Side-chain swaps in a nanobody against a DUF952 domain-containing protein

The target is a DUF952 domain-containing protein from the Terrabacteria group: MAFDRSATGLMHSTFHLVPRDTWLAREAGVLPAEPYVAASLVTEGFVHCTDGLDELGPTFDRHYSSDPAAFFALTIDLDALDVPWRFDAPGSPYPHIYGPIIRSAILYCSRVDRTPDGRFAGLEPVSEHS

The starting nanobody, numbered sequentially along the chain, is: QVQLQESGGGLVQPGGSLRLSCAASGDTFEDYVYGWYRQAPGHQRELVAVKYSDDMSIYTESVKGRFTISRDNARKMVYLQMNSLKPEDTAVYYCNALKKGRSRDPSEGSDYWGQGTQVTVSS

Predicted starting complex, target first:
């Protein structure tokens, strides 16, 4: 299958779910200079990600619906990474990032909105205003 | 495709030191991220150390302060300096290389492994 190579929308982006306490610097509107080191990078060797909003909700519900912490979803430009990334299973919507995520690859941060019973209800972008 | 060959394993007493070496060949050395992993009998392979850049390395908690990963681009070598060794460090140690950039096909090999070198720390 051929893509139109002139299209500016061919960036491959993905989501990474993170507890708010881990990502407080983004909430303040200032990106720390240091690359983001997810806990799973140390314990498992890669960062967990989810392609597509349709997959993000079920992923959140499976892993975090009972977790009372607030969550953010980082939108990551996979093509901007300086570390390897890949899908580890055919057809998987879950790319794995094998290294720290440089700040320039993090496009924006969204708050995960939740139903009263803790399930995914959508994303609310963190506002950036002059 | 990179090929990796480990050396430097052996038997050592608790508190001792070893330096593991990994020779990389067959592709451009600087195109890869290198790491050391280990596997003890009956356990899953676990990350020990990965070197992402001159200023960024990651270590599993149990080896922080004792182990140091380094590399020599000119000699195409990756090293793991292991100090203050403990019986819990006994394992087969594997050098790993991941090619930088994205993988186009999950069926392509994306990590390359050496055959491993045994480290035994006598109790």

All structures and binding effects here come from computer prediction, not from bench measurements.

The first candidate combines V33→A in CDR1, Y52→R and Y59→A in CDR2, and R102→H in CDR3. V33 rests on the target's P84, Y52 on its G99 and P100, and R102 on its D79 and W85, while Y59 grazes its V42. Predicted affinity is much lower than that of the starting design. No reliable pose emerges, and the blame can't be divided among the swaps.

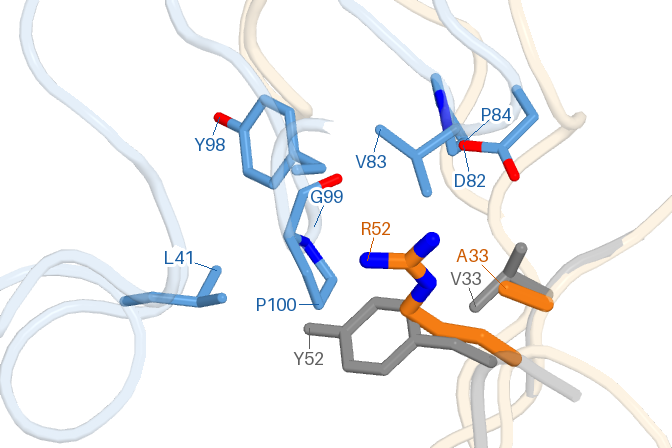
Y52→R and V33→A overlaid on the earlier pose near target P84, G99 and P100, with old side chains gray, new ones orange and target residues blue. Throughout, dashed lines are the polar contacts of just the one model drawn; some don't hold up in repeat predictions, and the text doesn't count them.

Next, Y52→L and Y59→M replace the tyrosine on the target's G99 and P100 and the one grazing its V42. The result is computed to be a far weaker binder, again without a settled pose. Leucine may be a poor substitute for a flat ring, but Y59 changes too.

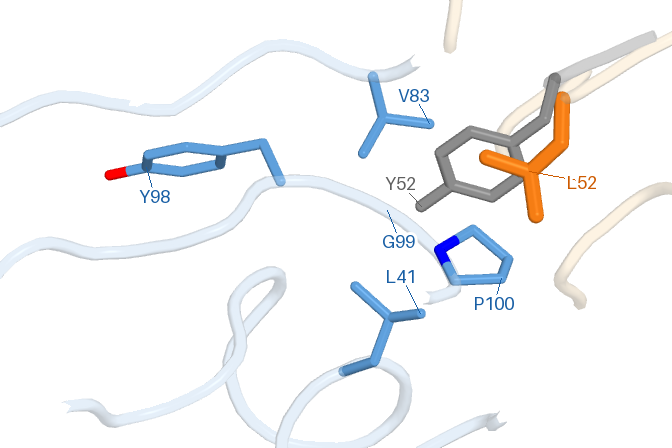
Y52→L overlaid on the earlier pose near target L41, G99 and P100.

T28→N in CDR1 and D105→Y in CDR3 alter two residues with no lasting target contact. Modelled binding improves, and this becomes the working design. N28 stays out of the interface, but Y105 lies against the target's F87, D88, A89 and P90, and the binder's G101 gains a backbone hydrogen bond to target W85. Trading a charge near target D88 for a ring plausibly helps, though that swap isn't tested alone.

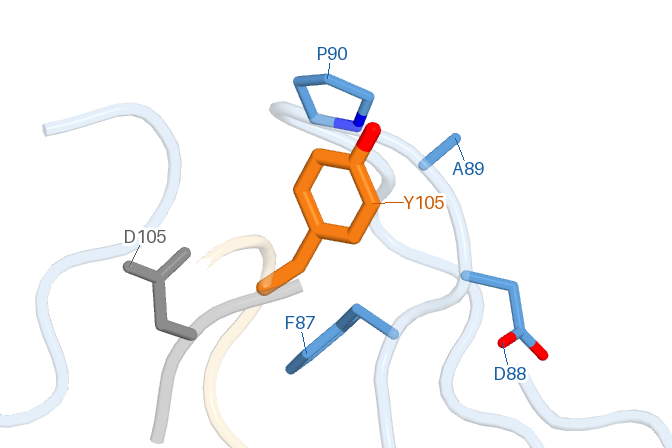
D105→Y beside target F87, D88, A89 and P90.

Y52→L is now paired with Y105→D, removing one ring from the target's L41, G99 and P100 and another from its F87 to P90 stretch. The pair is predicted to strongly disfavor binding, and the pose becomes uncertain. Since the starting design docks with D105, suspicion falls mainly on L52.

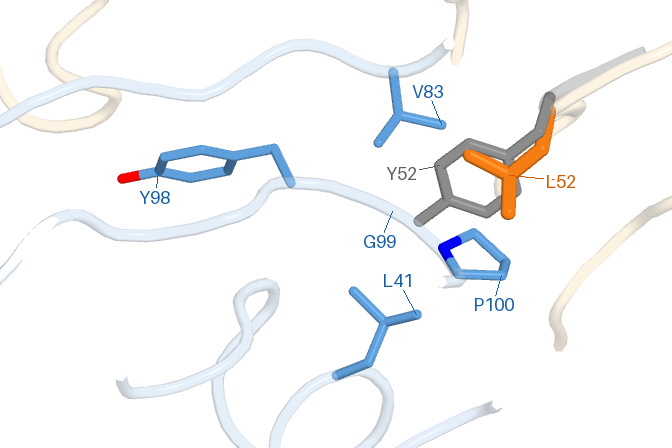
Y52→L overlaid on the earlier pose near target V83, Y98, G99 and P100.

R102→H and Y105→R change the residue on target W85 and the tyrosine along target F87 to P90. Affinity appears about the same in the prediction, so the working design stands. H102 still leans on W85, while R105 only brushes F87. Unless the swaps offset each other, the tyrosine's broad contact seems dispensable, and losing the aspartate may have mattered more.

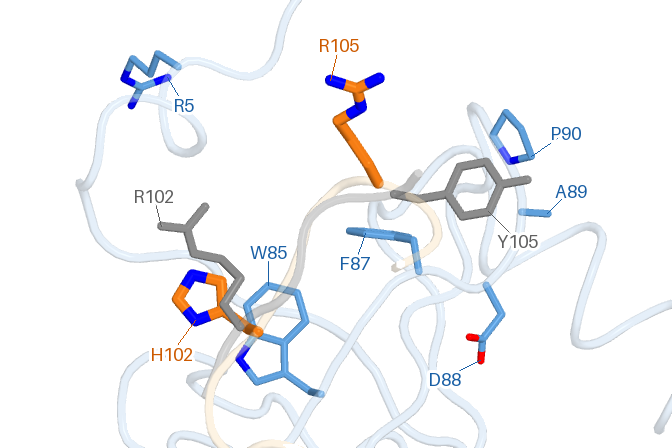
Y105→R and R102→H near target W85 and F87 to P90.

L98→M changes a CDR3 leucine lying against the target's P84 and Y98. This variant is predicted to be a much stronger binder and becomes the working design. M98 has the same partners, so new contacts don't explain the gain. Perhaps the flexible, unbranched methionine fits better against those two rings.

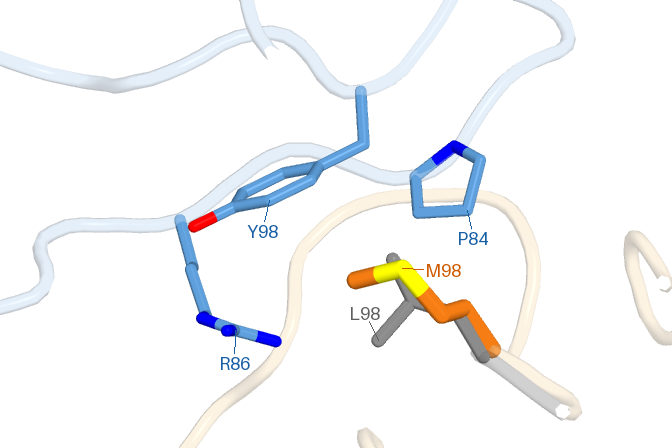
L98→M beside target P84, R86 and Y98.

Another candidate carries Y59→W, G101→D, R102→G and S103→Y. Y59 skims target V42, G101 makes backbone hydrogen bonds to target V83 and W85, R102 rests on W85, and S103 bonds to the W85 backbone and touches target R86. Computed binding deteriorates. W59 still only skims V42, D101 loses steady contact, and G102 and Y103 make only glancing contact. Losing the backbone pairing is a likely cause, though no swap is isolated.

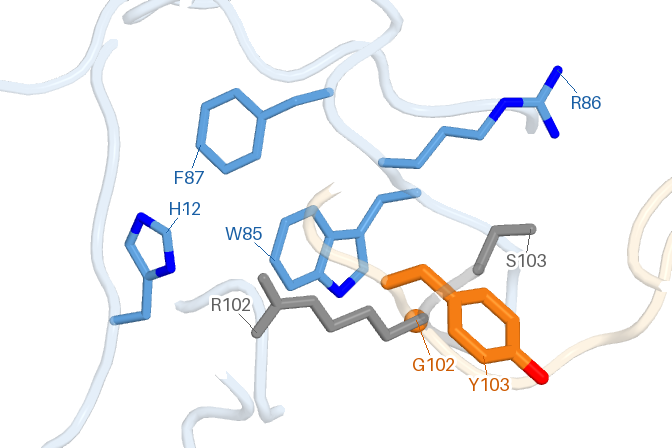
R102→G and S103→Y near target W85, R86 and F87.

S103→P alone replaces the serine that bonds to the target's W85 backbone and touches its R86. The model finds that this disfavors binding. P103 sits against both residues and the binder's R102 gains a salt bridge to target D79, but both 103 and G101 lose their backbone bonds to W85. Proline has no amide hydrogen to donate and restricts the backbone, which may upset the pairing in this version of the loop.

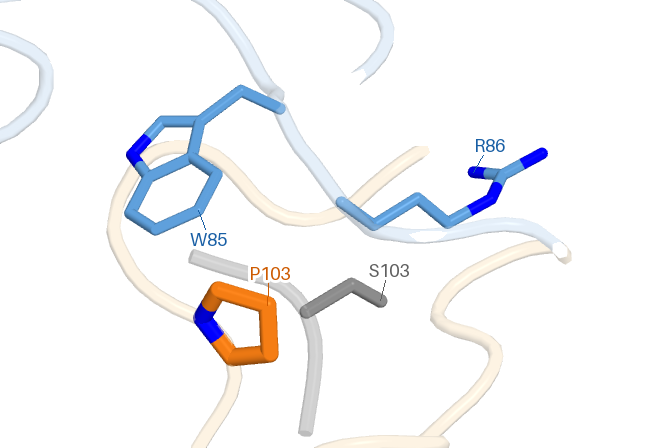
S103→P beside target W85 and R86.

Y52→R and S103→T change the ring on target L41, G99 and P100 and the serine bonded to target W85. Predicted affinity falls far below the working design's, with no trustworthy pose. Serine to threonine is a mild change, so a charge on that nonpolar patch is the likelier problem.

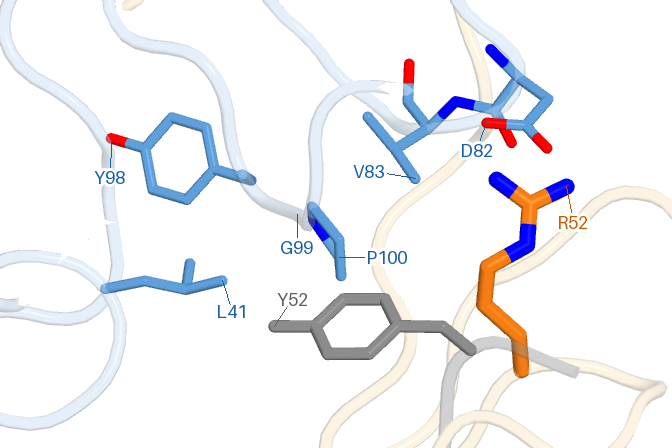
Y52→R overlaid on the earlier pose near target L41, G99 and P100.

D54→E in CDR2 comes with R102→G, S103→P and E108→D in CDR3. Neither D54 nor E108 holds a steady contact, R102 lies on target W85, and S103 engages target W85 and R86. The model makes this the stronger binder, and all four swaps enter the working design. E54 and D108 still make no lasting contact, G102 grazes W85, and P103 rests on it. Further along, the binder's R104 gains a backbone hydrogen bond to target F87, and its P106 settles on target D88 and A89. S103→P scores as a loss alone, so context matters: a flexible glycine next door may let the loop accommodate proline, though the acidic swaps could contribute.

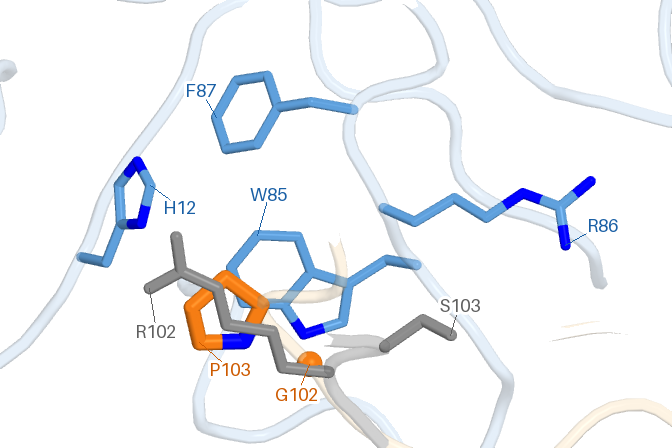
R102→G and S103→P near target W85, R86 and F87.

V33→Y enlarges the CDR1 valine on target P84. Modelled binding deteriorates sharply. Y33 touches target V83 and P84 and hydrogen bonds to the backbone of target D82, and the binder's Y52 and I58 also gain contacts. However, G101 and R104 lose their backbone bonds to target V83, W85 and F87. The big ring probably pushes CDR3 out of position, costing more than it adds.

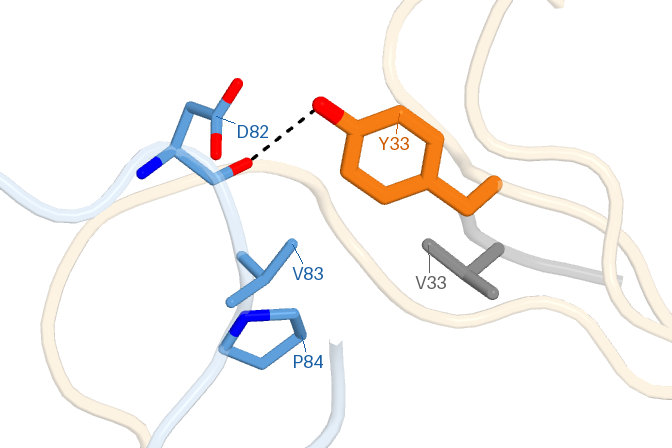
V33→Y beside target D82, V83 and P84.

Y52→W is combined with K100→S, G101→V and G102→L. Y52 covers target G99 and P100, K100 brushes target D82 to P84, G101 pairs with target V83 and W85, and G102 skims W85. The set is predicted to heavily disfavor binding, and no dependable pose is found. Either the larger ring or the loss of both glycines could be responsible.

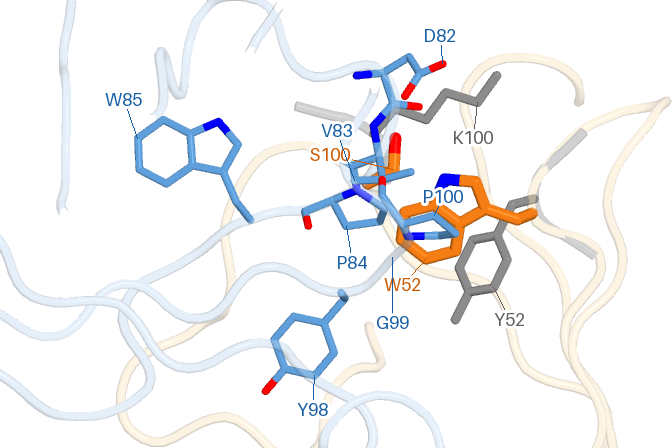
Y52→W and K100→S overlaid on the earlier pose near target D82 to W85 and Y98 to P100.

G102→V and P103→H replace the glycine skimming target W85 and the proline resting on it. Expected affinity is much lower. V102 presses against W85 and H103 bonds to its backbone, but the binder's G101 loses both backbone bonds and its S110 loses a hydrogen bond to target R86. The glycine and proline seem to shape the loop for contacts made by other residues.

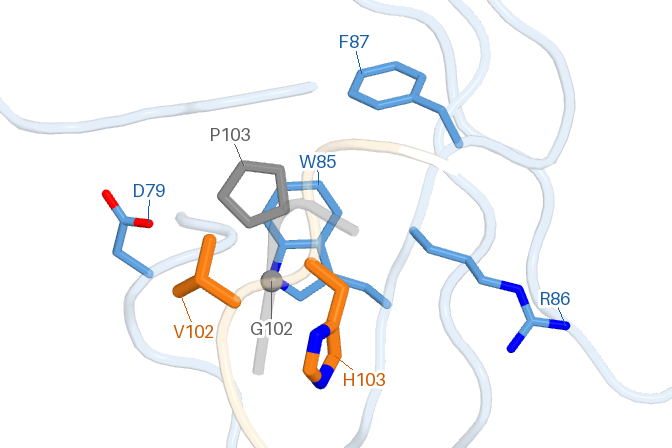
G102→V and P103→H near target W85, R86 and F87.

Y52→I changes only the tyrosine over target G99 and P100. The prediction is a far weaker binder with no well-defined pose. A branched aliphatic side chain probably can't reproduce the ring's flat contact with glycine and proline.

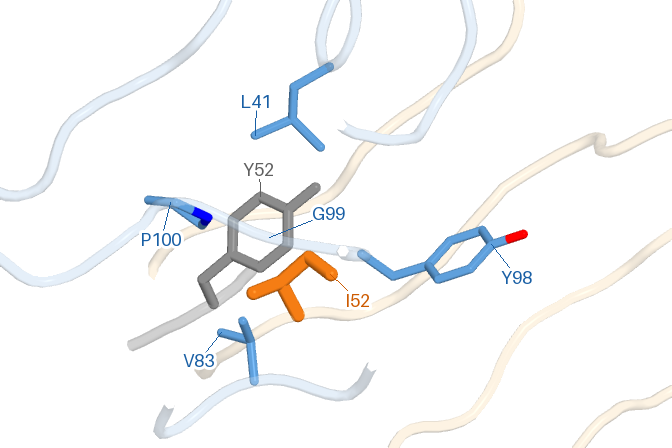
Y52→I overlaid on the earlier pose near target Y98, G99 and P100.

Y52→M puts a flexible chain on the same target G99 and P100 patch. Computed binding worsens greatly. M52 reaches target L41, Y98, G99 and P100, and the binder's M98 picks up target R86, but its M56 leaves target P35 and its S110 loses the hydrogen bond to R86. Hydrophobicity alone seems insufficient here, and tyrosine's shape may help position the rest of the interface.

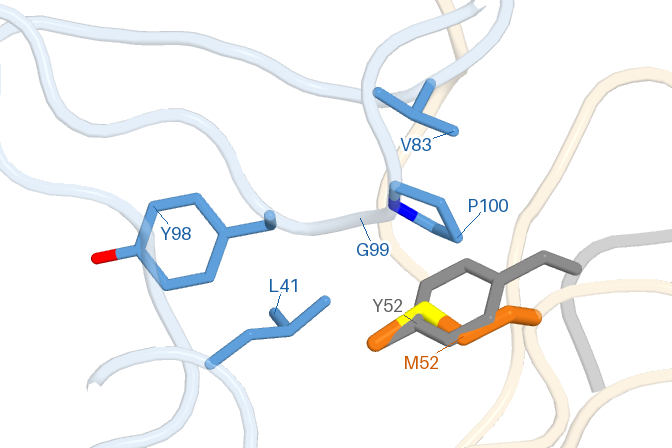
Y52→M beside target L41, Y98, G99 and P100.

The best design overall carries T28→N, D54→E, L98→M, R102→G, S103→P, D105→Y and E108→D. It has a confidently modelled interface and is predicted to bind far better than the start: QVQLQESGGGLVQPGGSLRLSCAASGDNFEDYVYGWYRQAPGHQRELVAVKYSEDMSIYTESVKGRFTISRDNARKMVYLQMNSLKPEDTAVYYCNAMKKGGPRYPSDGSDYWGQGTQVTVSS

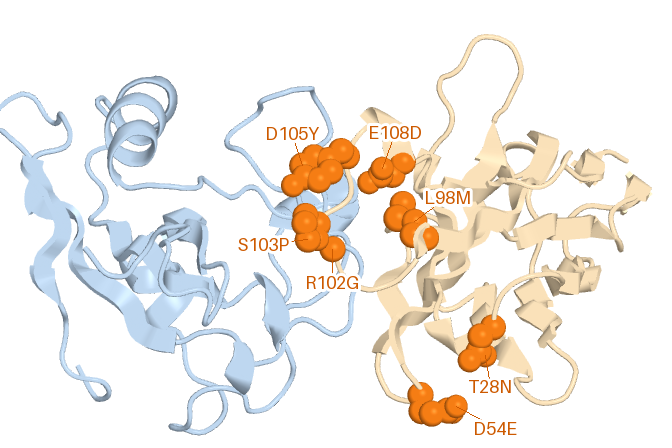
The final complex, with the target pale blue, the binder pale orange and side chains that differ from the start as orange spheres.

For this target, the predictions favor a CDR3 that pairs backbone to backbone with the target's V83, W85 and F87, using the binder's G101 and R104. They favor G102 and P103 together, and tyrosine at 105 against target F87, although arginine is tolerated there alongside H102. The binder's S110 and D111 give target R86 a hydrogen bond and a salt bridge, though neither is varied.

On the nonpolar surface, the predictions favor methionine at binder position 98 against target P84 and Y98, a compact valine at 33 on P84, and tyrosine at 52 over target G99 and P100. The binder's M56 covers target P35, V37 and P100, and its I58 covers target L41. The predictions argue against replacing Y52, putting a bulky ring at 33, and adding side-chain contacts at the expense of the CDR3 backbone pairing.